Nanobody variants against a four helix bundle protein from Oscillospiraceae

Target, the four helix bundle protein: MTSTSRRDNRPESREKEDAFVLGNKAKDLYIYTSEAIGNTNIIPKHRRHTAGQRLENMTFEIMDKCYLANTKSLKTKREERQALQEEIMALCLVFENLINALKASKAYPGVDAHKAAIWTQKSMDVRFLCAAWYKSDMTRR

Starting nanobody, numbered sequentially along the chain: QVQLQESGGGLVQPGGSLRLSCAASGTTSSLKYMGWYRQAPGKERELVASIHSRDVTLYAESVEGRFTISRDNVKNTLYLQMNSLKPEDTAMYYCRDIITDSWGQGTQVTVSS

In silico complex, binder last:
Amino acid sequence: MTSTSRRDNRPESREKEDAFVLGNKAKDLYIYTSEAIGNTNIIPKHRRHTAGQRLENMTFEIMDKCYLANTKSLKTKREERQALQEEIMALCLVFENLINALKASKAYPGVDAHKAAIWTQKSMDVRFLCAAWYKSDMTRR
Amino acid sequence: QVQLQESGGGLVQPGGSLRLSCAASGTTSSLKYMGWYRQAPGKERELVASIHSRDVTLYAESVEGRFTISRDNVKNTLYLQMNSLKPEDTAMYYCRDIITDSWGQGTQVTVSS
Repeated sequence: MTSTSRRDNRPESREKEDAFVLGNKAKDLYIYTSEAIGNTNIIPKHRRHTAGQRLENMTFEIMDKCYLANTKSLKTKREERQALQEEIMALCLVFENLINALKASKAYPGVDAHKAAIWTQKSMDVRFLCAAWYKSDMTRR
Repeated sequence: QVQLQESGGGLVQPGGSLRLSCAASGTTSSLKYMGWYRQAPGKERELVASIHSRDVTLYAESVEGRFTISRDNVKNTLYLQMNSLKPEDTAMYYCRDIITDSWGQGTQVTVSS
């Protein structure tokens, strides 16, 4: 748990704030995905244990890797941390492509352009926050 | 809540420049995680540039080297300097506070001869 009322410019506190923002966006993606899967107008019931389960499992993996990457010290575990960051970004990109494939499919009329845009934006938020984190780490010693 | 207002759009010839501004106001006007997005007719909204903690910036490949995102925390304003503009840059441009998921109403940029 992190305090949102505390303003602190120390390097450790800023890193924890960054991880909190990333983790929250990963959680938002999971929540949105979980709600979509539970709505038969978006993911038909007979597709829940195939397409639905795959989508949800991807959001769990994204969240897990965000939290796991945050446990890796930049000083002592840089390579492990960066590998996890790269996996997060790759998973997000695959997720976005999969949502767009559902949008293009006649089997998923509930995944229209508006829904897909919102859904992919939540994944893109994670991907680009992670990309900024990765870039920041590359410039820090 | 954060309120965002874009300005600075307009009509410009190819090769020209524009500077967009996004004035932020409201209860928590933190410019820590901000982005510029654009949407052309018939296309999806896309990230153009973002600025994050420690002034880390990201750019879409199509604008890198030509556009510069910056912020002025004294004026509580986010900027997008757009140089070497191309017809492909024609779009409605939106400012966004990523933390609060707040969007401005947009400013139109049109690049045509």

All structures and binding effects here are model predictions, and experiments could show something different.

1. R54K+V56W+I99V gives a large predicted loss, and the variant has no reliable pose. In the parent, here the starting nanobody, CDR2 residue R54 forms a salt bridge with target D18, although it lies near the target's positive R14 and R140. V56, also in CDR2, rests on target A132, K135 and S136, and I99 in CDR3 covers target V21. Tryptophan may be too bulky for valine's place against the helix, but any of the changes could contribute.

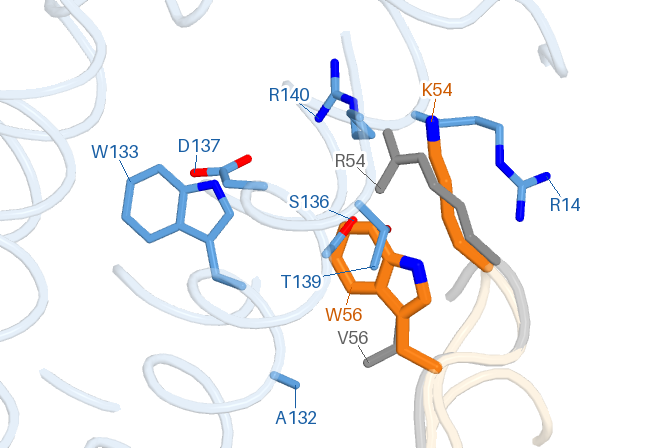
R54K and V56W overlaid on the parent's pose near target R14, A132, S136 and R140, with old side chains gray, new ones orange and target residues blue. In every panel, a dashed line is a polar contact in that particular model; the description keeps to bonds found in a majority of the models.

2. With Y33K+L58I, computed binding goes down sharply. The parent's Y33 in CDR1 hydrogen bonds to target D18 and lies against V21 and L129, while its L58 in CDR2 fits against target F128, A131 and A132. The variant finds no convincing placement. Lysine puts a charge beside nonpolar residues, and isoleucine branches closer to the backbone than leucine, so either could spoil the fit.

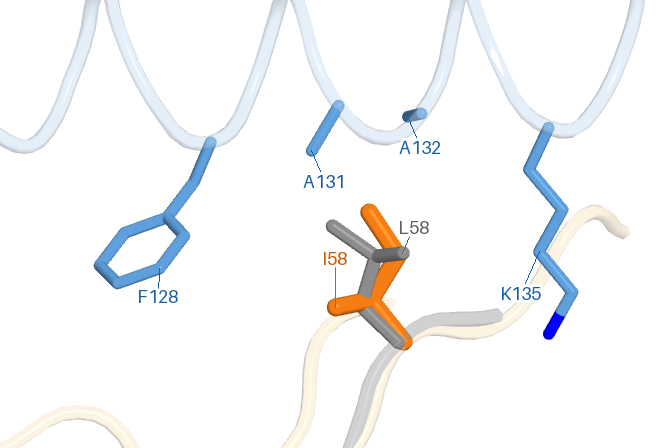
L58I overlaid on the parent's pose beside target F128, A131, A132 and K135.

3. Y33W+L58Y is predicted to bind far worse. Both binder positions grow, and no dependable pose emerges. The target's alanines leave L58 lying close to the helix backbone, where a tyrosine ring may not fit, though tryptophan at 33 could be just as responsible.

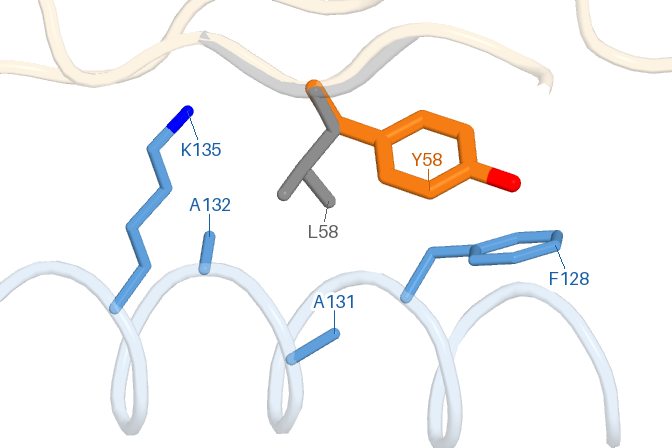
L58Y superimposed on the parent's pose, with target F128, A131 and A132.

4. For K32N+V56Q, predicted binding is greatly reduced. Asparagine cannot keep the salt bridge from CDR1 residue K32 to target E17, and glutamine puts a longer, polar side chain where V56 meets target A132, K135 and S136. The variant's pose is too uncertain to show which matters.

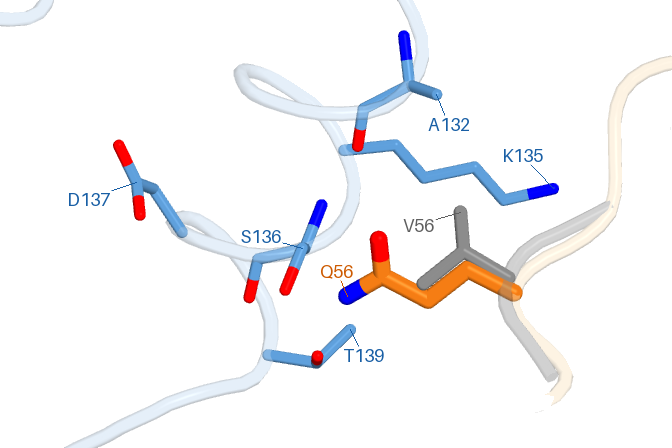
V56Q overlaid on the parent's pose near target A132, K135 and S136.

5. K32E+Y33D+T57V brings a predicted gain and becomes the parent. Binder E32 has no lasting contact in place of the salt bridge to target E17. D33 keeps touching target L129 but gives up tyrosine's contacts with D18 and V21, and binder H52 also leaves L129. In CDR2, V57 retains the hydrogen bond to target K135, which uses the binder's backbone and so can survive a side chain swap. These mostly lost contacts do not explain the gain.

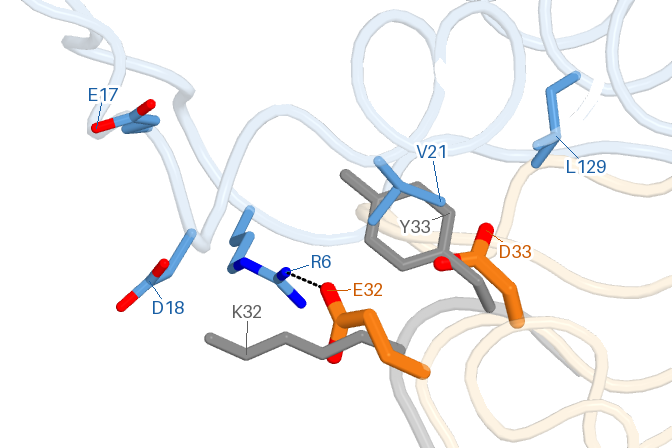
Y33D and K32E with target E17, D18, V21 and L129.

6. R54W+V57D+I99D is expected to be a much weaker binder. W54 removes a positive charge near target R140 and settles against target W133 and S136, which looks favorable, and D57 keeps the backbone bond to K135. However, binder D99 only grazes target V21 and K25, where isoleucine covered the first and made a backbone hydrogen bond to the second. Trading that nonpolar contact for a charge is a plausible cause, though it is not tested alone.

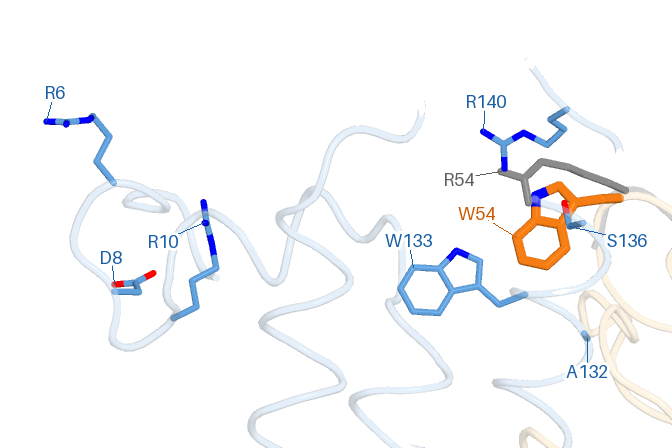
R54W near target A132, W133, S136 and R140.

7. Computed binding goes down steeply with R54D+V56L. Aspartate might seem a better neighbor for target R140 than the parent's arginine, but the variant has no trustworthy pose in which to check that. Leucine stays nonpolar yet reaches farther than V56, and may crowd target A132 and S136.

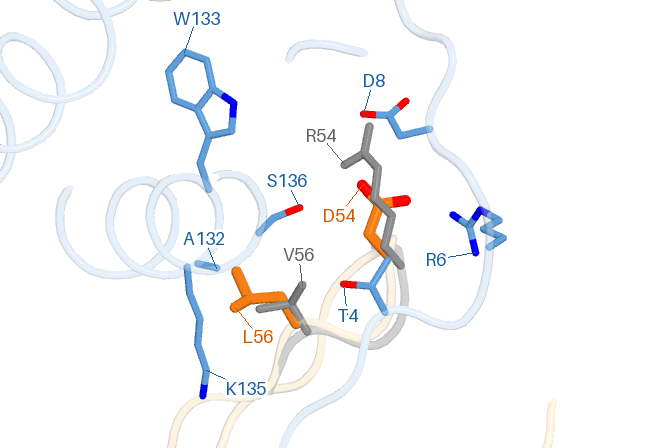
R54D and V56L overlaid on the parent's pose, with target A132, W133, K135 and S136.

8. With E32K+V57T, predicted binding is improved, and this variant is the new parent. The pose shifts, but binder K32 makes no persistent contact and does not recover its salt bridge to target E17. T57 makes the same backbone bond to target K135 as valine did, so neither position's contacts account for the gain. Both changes restore starting residues, which leaves Y33D as the only difference from the start and isolates it as favorable.

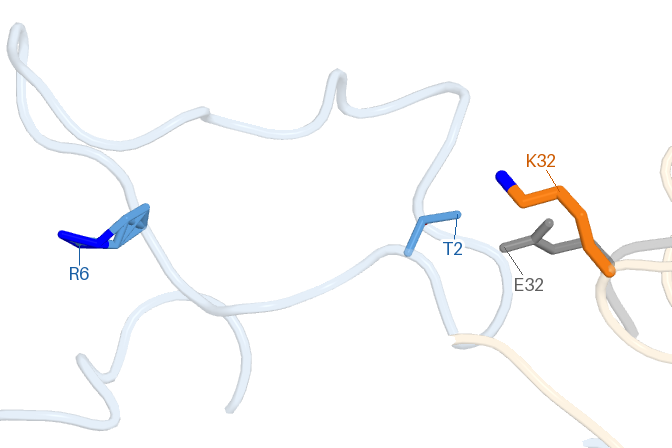
E32K with target T2 and R6.

9. H52W+R54Y+I98Q produces a large predicted loss. In the parent, CDR2 residue H52 touches target A132, R54 lies against target R140 despite their like charges, and I98 in CDR3 makes a backbone hydrogen bond to target K25. The variant cannot be placed with confidence. Glutamine could in principle keep a backbone bond, so suspicion falls more on the new rings in CDR2.

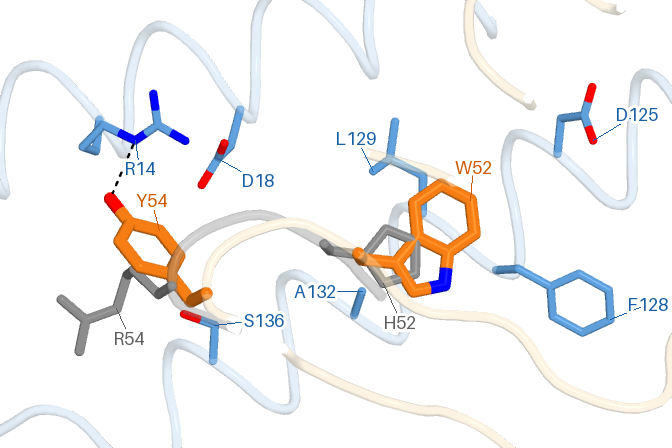
R54Y and H52W near target R14, D18, F128, L129 and A132.

10. D33Y+H52S+V56I is predicted to bind much worse, with no well-defined pose. Putting tyrosine back at binder position 33, beside target L129, undoes the favorable Y33D. Serine may also be too short to replace H52 against target A132, and isoleucine adds bulk at 56, so the reversal need not be the whole cause.

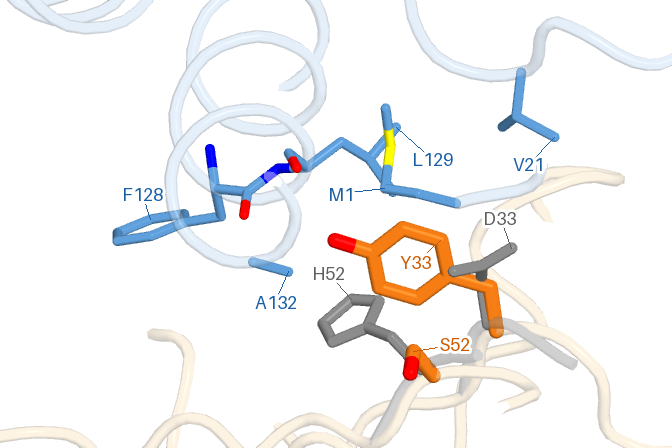
D33Y and H52S superimposed on the parent's pose near target V21, F128, L129 and A132.

11. For D33E+V56P+I99V, computed binding goes down. Binder E33 only brushes target V21 and L129, P56 keeps K135 and S136 but loses A132, and V99 still covers V21. The pose shifts: binder D55 now meets target A132 and S136, binder D101 forms a salt bridge with target K122, and R54 leaves R140. The new contacts evidently do not compensate. Glutamate keeps the charge at 33 without keeping the fit, which suggests that length matters there.

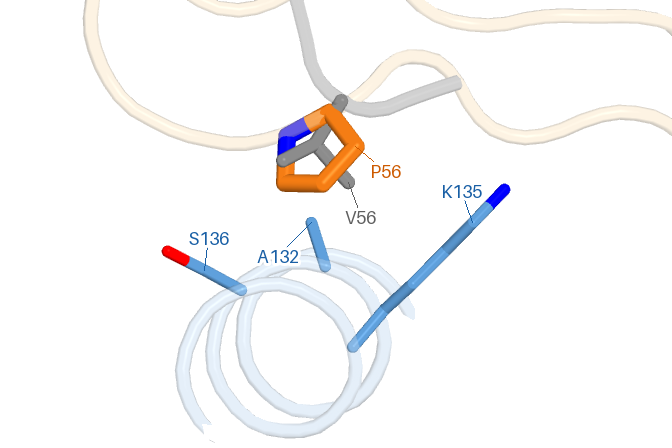
V56P beside target A132, K135 and S136.

12. D33Y+H52Y+L58Y is expected to be a far weaker binder, and its placement is uncertain. The parent's D33, H52 and L58 sit along one target helix, contacting the stretch from F128 to A132. Enlarging all of them to tyrosine probably overfills that space, besides undoing Y33D.

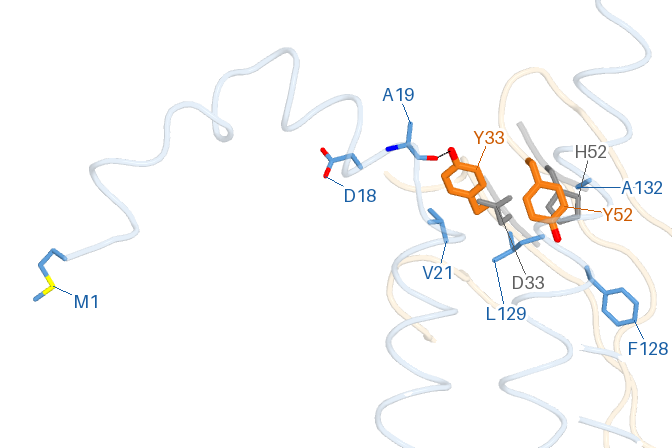
H52Y and D33Y with target D18, V21, F128, L129 and A132.

13. With D33T+I98M+I99V, predicted binding is reduced. In CDR3, M98 keeps the backbone bond to target K25 and V99 stays on target V21, while binder S53 gains a hydrogen bond to target D18. The clearest contact loss is at T33, which hardly reaches target L129. That may explain the result, although I99V, shared with variant 11, could also cost some nonpolar surface.

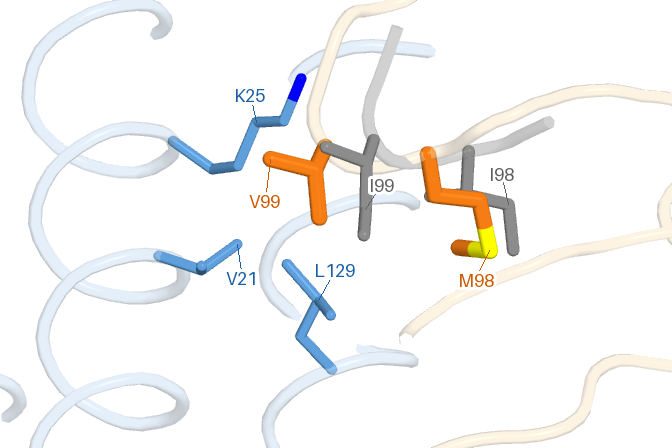
I98M and I99V near target V21, K25 and L129.

14. Computed binding goes down a long way with D33F+I99W. Binder F33 lies against target D18, V21 and L129, reaching more of the surface than aspartate does, and W99 stays on V21. The contacts alone do not explain the loss. The large rings may compete for room around V21, and phenylalanine offers no hydrogen bond to the carboxylate of D18.

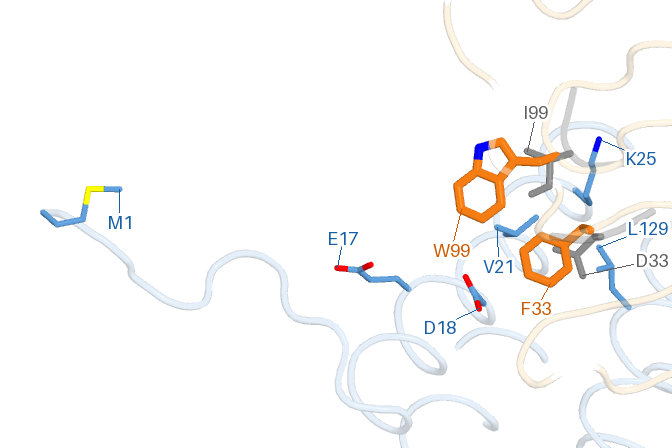
I99W and D33F with target D18, V21, K25 and L129.

15. D33N+L58I shows a large predicted loss and no credible pose. Asparagine is about the size of the binder's D33 but uncharged, and isoleucine reshapes the side chain facing target F128, A131 and A132. Either the charge at 33 or leucine's shape at 58 appears to matter, and perhaps both do. L58I also occurs in variant 2, but never alone.

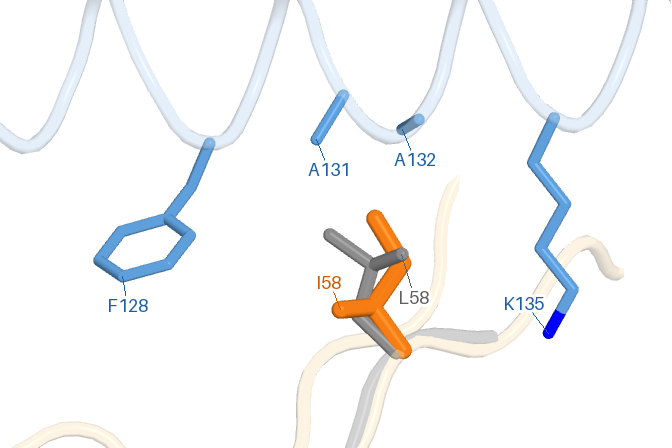
L58I overlaid on the parent's pose next to target F128, A131, A132 and K135.

The best design overall is variant 8, the starting nanobody with only Y33D. It is predicted to bind far better than the start, and its modelled interface is confident.

Its sequence: QVQLQESGGGLVQPGGSLRLSCAASGTTSSLKDMGWYRQAPGKERELVASIHSRDVTLYAESVEGRFTISRDNVKNTLYLQMNSLKPEDTAMYYCRDIITDSWGQGTQVTVSS

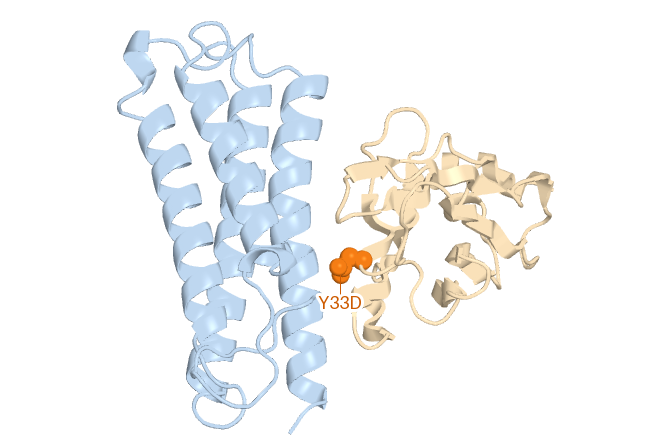
The final complex, with the target pale blue, the binder pale orange and the side chain changed by Y33D as orange spheres.

The predictions favor a close fit of modestly sized side chains along the target helix running from D125 to S136. On the binder, that means L47 in the framework against F128, L58 against F128, A131 and A132, H52 against A132, and V56 against A132, K135 and S136. Position 33 does best as a short, acidic aspartate beside L129, although its contacts do not reveal why. Position 99 appears to suit a medium-sized nonpolar residue such as isoleucine over target V21.

Around this patch, the favored design keeps salt bridges from binder E44 to target K103 and from binder R96 to target D125, neither of which is varied here. It also keeps backbone hydrogen bonds from T57 to K135 and from I98 to K25, which persist with other side chains. The starting salt bridge from K32 to target E17 appears dispensable.

The predictions argue against aromatic rings at 33, extra bulk at 52, 56 and 58, and a charge or large ring at 99. Every variant that replaces R54 also has lower computed binding, despite the like charge of target R140 nearby. These cautions come mostly from combined changes, so they are less certain than the preference for aspartate over tyrosine at 33.